Side-chain changes in a minibinder against bacterial GMP synthase

The target is bacterial GMP synthase (glutamine-hydrolyzing).

Target sequence: MKILQDEDEIFINQIKKYKLYDEIWQAFSILLPTKTVGVMGDKRTYDYACVLRAVTSVDGMTADYYKFDQKFLSDTSTKIVNEVSGINRVTYDITSKPPGTIEWE

Starting binder sequence: SNMARWVINELKSGKLSREEYLLDAGILVTLVFRGLASRREALEGLQVIRDYVEKYGDEEAEVLYDMLKEIIEAQ

Backbone model:
Amino acid sequence: MKILQDEDEIFINQIKKYKLYDEIWQAFSILLPTKTVGVMGDKRTYDYACVLRAVTSVDGMTADYYKFDQKFLSDTSTKIVNEVSGINRVTYDITSKPPGTIEWE
Amino acid sequence: SNMARWVINELKSGKLSREEYLLDAGILVTLVFRGLASRREALEGLQVIRDYVEKYGDEEAEVLYDMLKEIIEAQ
């Protein structure tokens, strides 16, 4: 799980660097495989997509996705793609769950 | 606290598109990696994803299954 560990570490460190840690309830990264053609047609490796997700407390009772500014997302995605071998794409998940599934606890 | 259980229930529901399934399976992998799921929940999720892989022959779901299995075995 080196890839997941590395992308997660970068995400958390970027949150700390931008001094956002205290504003975020939960932050984690999701590693999704994507199909790819390996070097010289070898299919032994996958490229991965990194999906970032962070939620904030609203009044201490509900959660909403954290609204990172564009600079944070650009810097963080560039760092992940450049430093974590095998990740070709970074996305930020703002997909709302249906009402009634917004609360995670 | 109940996030792992909620995700497992979604994976079992039969109501997810393939893209939603892979995302939820990936979420479960991260929850287990972070220690936010009990061992019982992790093993249940592993079996649920295994059943999906066997039913559909989905190569990307199989990668997620293998990742989850590796994390569980390292614990």

Every structure and binding effect described here is a computational prediction, not a measurement.

(1) With Leu64Phe, the binder is predicted to hold the target less tightly than the starting design does. In helix 4 of the binder, Leu64 rests against target Leu32 and Pro33, and phenylalanine meets the same pair. The larger, stiffer ring finds no new partner and may fit this nonpolar patch less comfortably. The starting design remains the running best.

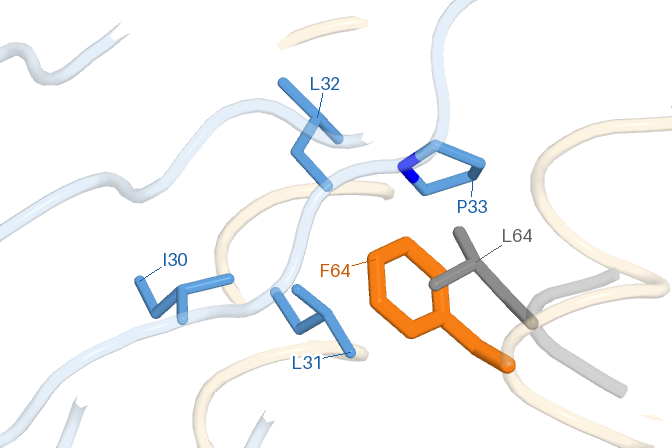
Leu64Phe is shown with the old side chain in gray, the new one in orange, and target Ile30, Leu31, Leu32 and Pro33 in blue. Throughout, dashed lines are the polar contacts of just the one model drawn; a bond that most other predictions lack is treated as absent in the text.

(2) Following Trp6Tyr, the target is expected to be bound about as well as by the running best. Trp6, in binder helix 1, lies against target Lys97 and Thr101, whereas tyrosine meets Pro98, Pro99 and Ile102 in the same stretch of the target. One set of contacts seems to substitute for the other, and the change is not kept.

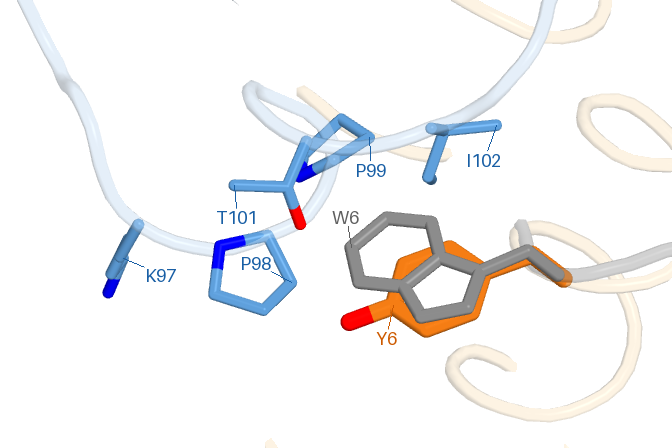
Trp6Tyr is shown beside target Lys97, Pro98, Pro99, Thr101 and Ile102.

(3) Against the target, the variant carrying Val29Leu and Leu64Ile is predicted to perform on par with the running best. In binder helix 2, Val29 only grazes target Met1 and Leu4, while the longer leucine settles against Leu4. Isoleucine at position 64 keeps target Pro33 but gives up Leu32, and binder Met67 picks up target Tyr48. Gains and losses may cancel, and neither change is retained.

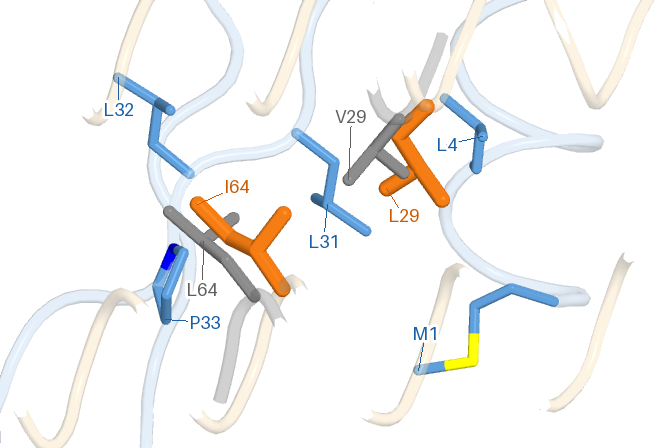
Leu64Ile and Val29Leu appear with target Met1, Leu4, Leu31, Leu32 and Pro33.

(4) If Met67Ile is tested, it should come out roughly level with the running best. Met67, in binder helix 4, reaches target Met1 and Leu31, while the shorter, branched isoleucine merely brushes Leu31. That this costs so little suggests the methionine contacts are a modest part of the interface. Met67 stays.

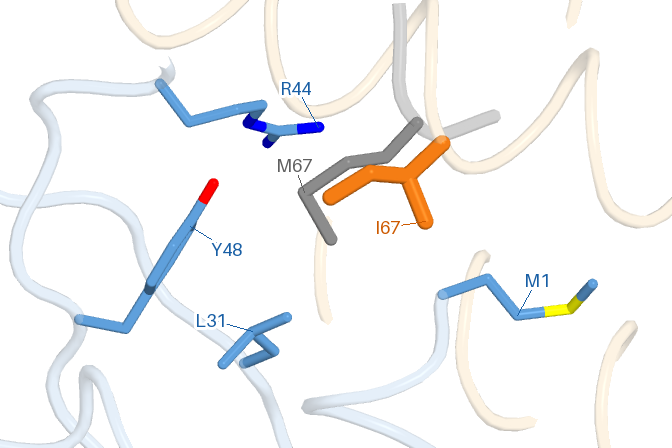
Met67Ile is drawn among target Met1, Leu31, Arg44 and Tyr48.

(5) Under the Ile71Val variant, interaction with the target is predicted to be favoured. Both side chains sit in binder helix 4 against target Met1, so the contacts do not explain the gain. Valine is also branched and nonpolar but is one carbon smaller, and may simply be easier to accommodate. This variant becomes the running best.

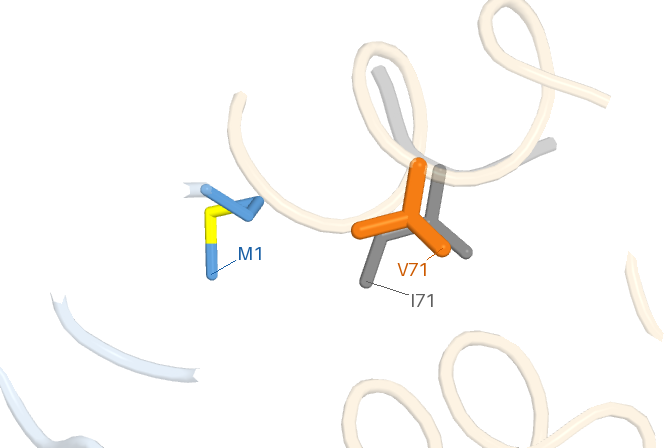
Ile71Val is shown next to target Met1.

(6) With Glu10Leu and Val63Leu, the modelled binder holds the target less tightly than the running best. Glu10, in binder helix 1, skims target Pro99, and leucine there has no lasting partner. Position 63, in helix 4, keeps target Pro33 and Tyr46, while binder Trp6 loses the contact it makes with target Pro99 in the running best. Either extra bulk at 63 or a disturbance of helix 1 could be responsible, and both changes are dropped.

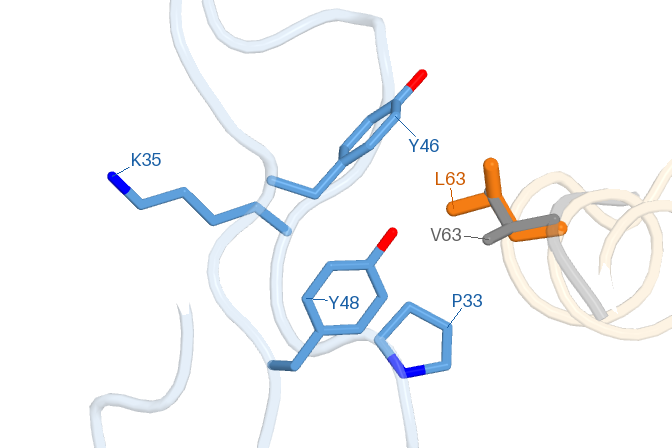
Val63Leu appears with target Pro33, Lys35, Tyr46 and Tyr48.

(7) Following Met67Val and Val71Phe, the target is expected to be bound less well than by the running best. In binder helix 4, Val67 retains target Met1 but not Leu31, while Phe71 extends beyond target Met1 to Leu4 and Gln5. Elsewhere, binder Trp6 trades target Pro99 for Lys97, binder Phe33 gains target Asp8, and binder Met3 and Leu64 lose target Gln26 and Leu32, respectively. Such scattered effects suggest that the whole binder shifts, perhaps around the new ring. Neither change is kept.

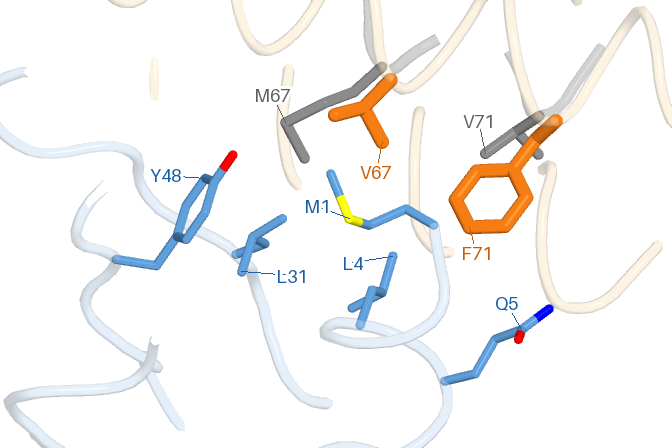
Val71Phe and Met67Val are drawn with target Met1, Leu4, Gln5, Leu31 and Tyr48.

(8) Against the target, the variant with Trp6Glu and Ile27Tyr is predicted to perform better than the running best. Binder Trp6 lies on target Pro99 and Gly100, and glutamate keeps only Gly100. In helix 2, tyrosine preserves the contacts of Ile27 with target Phe28 and Ile30 and also reaches Pro99, while binder Leu23 gains target Val51. The tyrosine may take over packing that the tryptophan supplied, although this step cannot separate their effects. Both changes are carried forward.

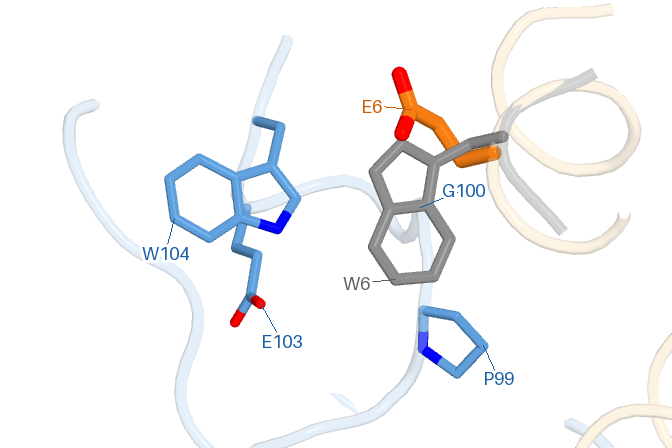
Trp6Glu is shown near target Pro99, Gly100, Glu103 and Trp104.

(9) If Gly26Trp and Leu64Trp are tested together, they should come out far behind the running best. Gly26, in binder helix 2, lightly touches target Ile30 and Leu32, and binder Leu64 rests on target Leu32 and Pro33. The variant cannot be placed reliably on the target, so its contacts are unknown. Glycine lets a helix approach a surface closely, and a bulky indole at either position could prevent that. Both changes are discarded.

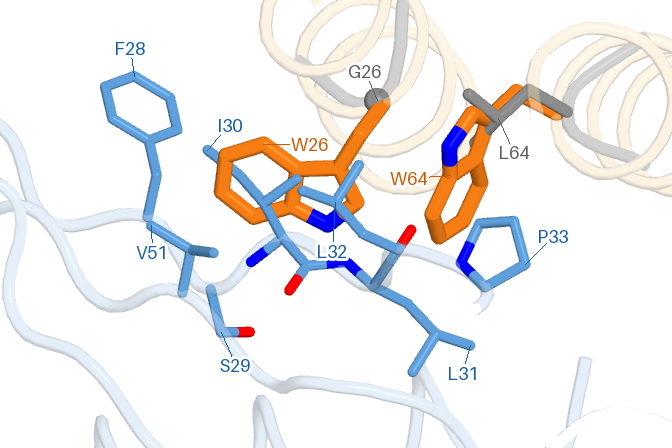
Leu64Trp and Gly26Trp are laid onto the earlier design's pose, beside target Phe28 to Pro33 and Val51.

(10) Under the Thr30Asn variant, interaction with the target is predicted to be strongly disfavoured. Thr30, in binder helix 2, leans on target Phe28 and hydrogen-bonds to the backbone of Ser29 in the same strand. No dependable bound arrangement emerges with asparagine. Although it can form hydrogen bonds, it lacks threonine's methyl group and holds its polar atoms farther out, so it probably cannot fill both roles. Thr30 is retained.

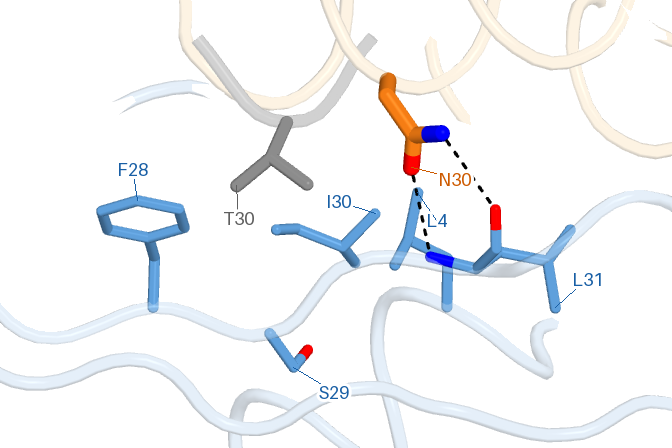
Thr30Asn appears with target Leu4, Phe28, Ser29, Ile30 and Leu31.

(11) With Phe33Lys, the binder is predicted to hold the target less tightly. Phe33, in binder helix 2, covers Leu4 and Gln5 on a target helix. Lysine reaches the same residues, but binder Leu64 loses target Leu32. A flexible, positively charged chain may be a poor cover for this partly nonpolar surface, and the running best is unchanged.

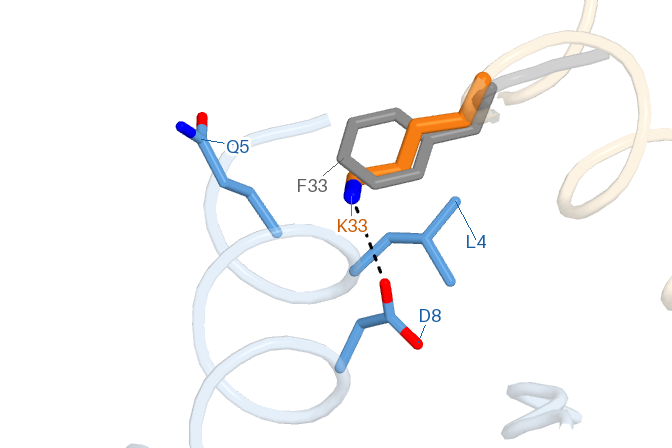
Phe33Lys is drawn against target Leu4, Gln5 and Asp8.

(12) Following Glu6Tyr and Val63Ala, the target is expected to be bound about as well as by the running best. Binder position 6 moves from target Gly100 to Pro98. Alanine at 63 still meets target Pro33 and Tyr46, and binder Glu59 gains a backbone hydrogen bond with that tyrosine. A small side chain appears sufficient at 63, unless the changes offset each other. Neither is adopted.

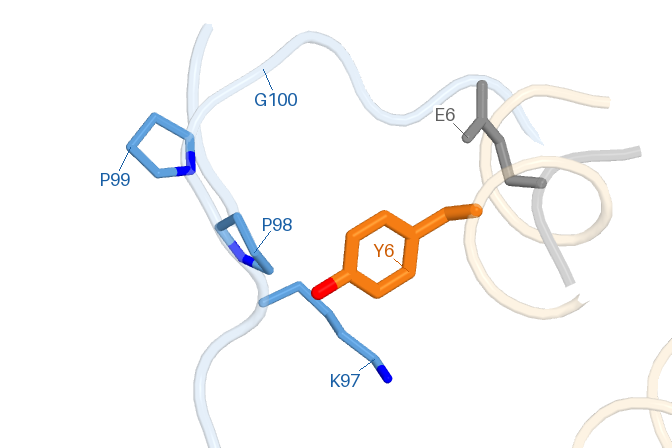
Glu6Tyr is shown alongside target Lys97, Pro98, Pro99 and Gly100.

(13) Against the target, the variant with Leu22Gln and Glu59Pro is computed to perform on par with the running best. Position 22, in binder helix 2, only grazes target Leu32 with either side chain. In helix 4, proline replaces the salt bridge from Glu59 to target Arg44 with a faint touch on target Tyr46. The bridge seems to be worth little, as is common where water competes for the charges. Neither change is kept.

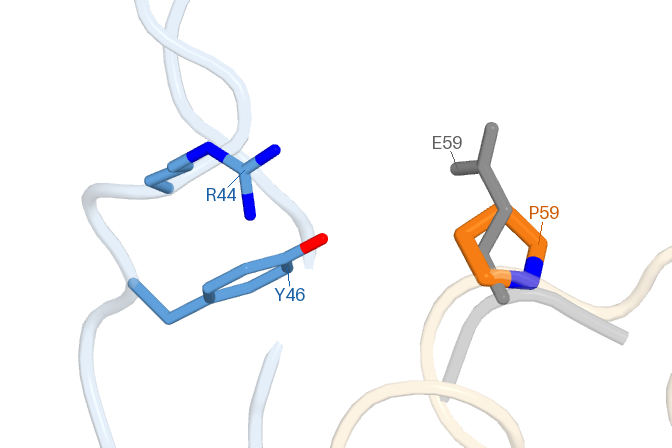
Glu59Pro appears with target Arg44 and Tyr46.

(14) If Phe33Gln and Glu60Leu are tested together, they should come out about level with the running best. Glutamine at binder position 33 keeps target Leu4, leaves Gln5, and lies against Met1, hydrogen-bonding to its backbone, while binder Glu70 loses its own bond to that backbone. In helix 4, Leu60 adds target Tyr46 to the Pro33 contact that glutamate made. The hydrogen bonds may be an even trade, or the added packing may mask a loss. The running best stands.

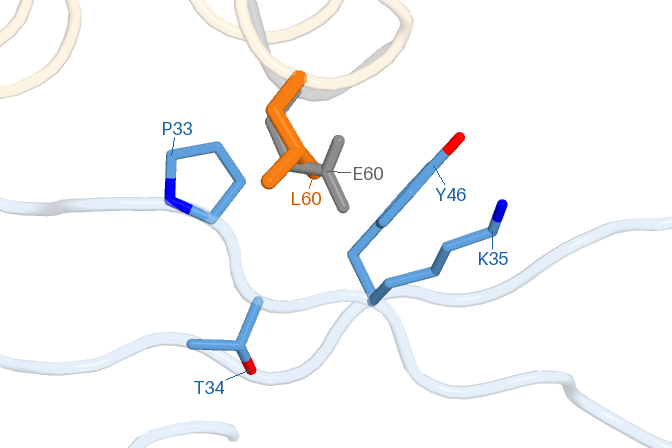
Glu60Leu is drawn with target Pro33, Thr34, Lys35 and Tyr46.

(15) Under the variant combining Val63Phe and Leu64Arg, interaction with the target is predicted to be heavily disfavoured. Binder Val63 and Leu64 normally share target Pro33, with Val63 also on target Tyr46 and Leu64 on target Leu32. The variant yields no trustworthy complex. Crowding by the ring, burial of the arginine's charge, or both could spoil this nonpolar fit, and the pair is set aside.

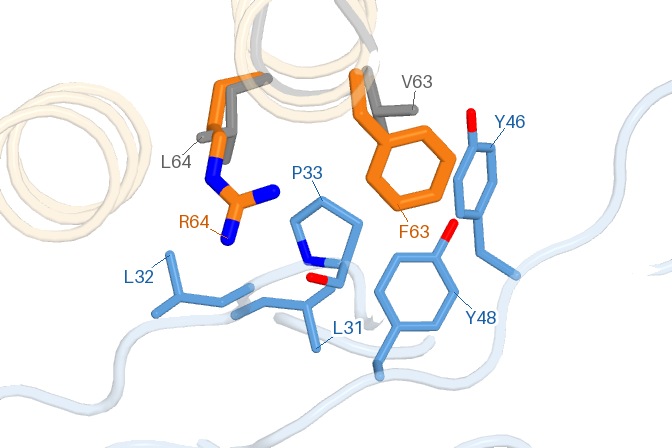
Val63Phe and Leu64Arg are laid onto the earlier design's pose, near target Leu31, Leu32, Pro33, Tyr46 and Tyr48.

(16) With Leu23Glu and Tyr27Leu, the binder is predicted to hold the target more tightly. In binder helix 2, position 23 gives up target Ile30 and Val51 and places a negative charge near target Asp93, which would ordinarily be unfavourable. Leu27 keeps target Phe28 and Ile30 but releases Pro99. Meanwhile, binder Met3 gains target Phe28, and binder Asp24 forms a salt bridge with target Lys97. These gains may outweigh the local losses, but neither change can be credited alone. Both enter the running best.

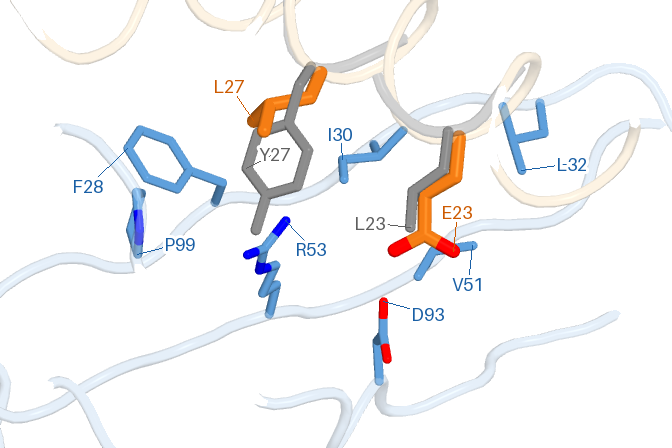
Leu23Glu and Tyr27Leu are shown with target Phe28, Ile30, Val51, Arg53, Asp93 and Pro99.

(17) Following Asn2Ile and Gly26Val, the target is expected to be bound far less well than by the running best. Asn2, in binder helix 1, skims target Gly100 and Ile102, while binder Gly26 just touches target Ile30, Leu31 and Leu32. The variant has no well-defined position on the target. As in step 9, a side chain at 26 may collide with the target strand, though each time a second change clouds the inference. Neither is retained.

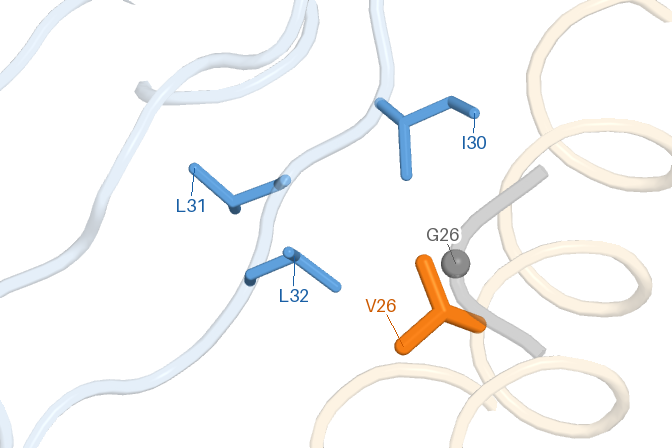
Gly26Val appears beside target Ile30, Leu31 and Leu32.

(18) Against the target, the Phe33Lys variant, now made from the current running best, is predicted to perform far worse than that design. Binder Phe33 still covers target Leu4 and Gln5, but this time lysine leaves no reliable bound structure. The penalty exceeds that in step 11, perhaps because the binder depends more on this contact once positions 23 and 27 have changed. Phe33 stays.

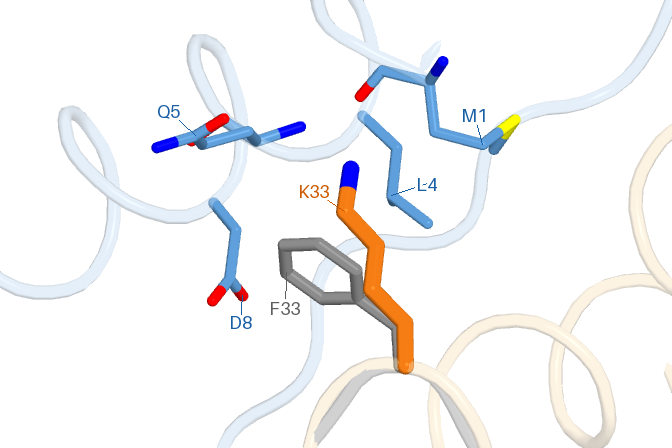
Phe33Lys is laid onto the earlier design's pose, with target Met1, Leu4, Gln5 and Asp8.

(19) If Thr30Trp and Met67Trp are tested together, they should come out far behind the running best. Binder Thr30 engages target Phe28 and the Ser29 backbone, and binder Met67 lies on target Met1 and Leu31. No contacts can be assigned with confidence to the tryptophans. Losing the threonine could be enough, judging by step 10, although bulk at 67 may add to the cost. Both changes are rejected.

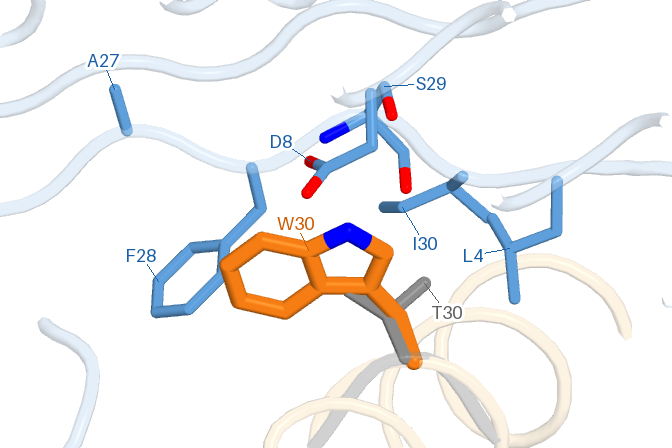
Thr30Trp is laid onto the earlier design's pose, among target Leu4, Asp8, Ala27, Phe28, Ser29 and Ile30.

The best design overall is that of step 16, which differs from the start by Trp6Glu, Leu23Glu, Ile27Leu and Ile71Val. It is predicted to bind far better than the starting design, and its interface is modelled with confidence.

Final binder sequence: SNMAREVINELKSGKLSREEYLEDAGLLVTLVFRGLASRREALEGLQVIRDYVEKYGDEEAEVLYDMLKEVIEAQ

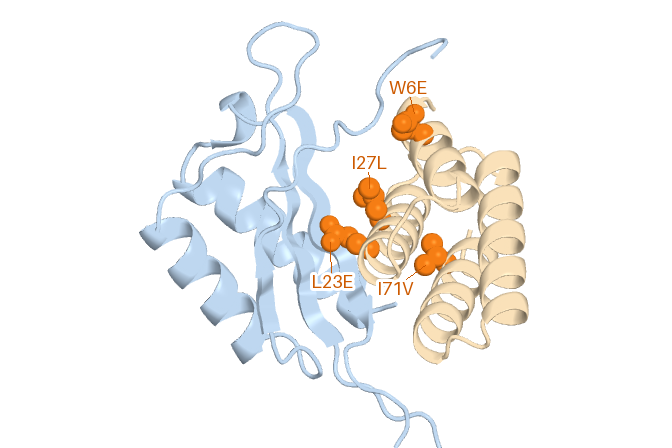
The final complex is shown with the target in pale blue, the binder in pale orange, and side chains that differ from the start as orange spheres.

The predictions favour a binder whose helix 2 lies close along the target strand from Gln26 to Pro33. Threonine at binder position 30 supplies both packing and a backbone hydrogen bond, and glycine at 26 probably permits the close approach. Binder Met3, Leu27 and Leu31 gather nonpolar side chains around target Phe28. Binder Arg34, never varied, pairs with target Asp8 and bonds to the backbone of target Ala27, while binder Asp24 pairs with target Lys97. Phenylalanine at binder position 33 suits target Leu4 and Gln5, with glutamine tolerated in one combination. The binder's glutamates at 6 and 23 are supported only as parts of paired changes.

On helix 4, the predictions favour nonpolar side chains of modest size: valine or alanine at 63 and leucine at 64 around target Pro33, and methionine or isoleucine at 67 with valine at 71 near target Met1. They count most directly against asparagine at 30, lysine at 33 and phenylalanine at 64. On the less certain evidence of paired changes, they also argue against replacing Gly26, putting a charge at 64, or introducing large rings at 30, 63, 67 or 71.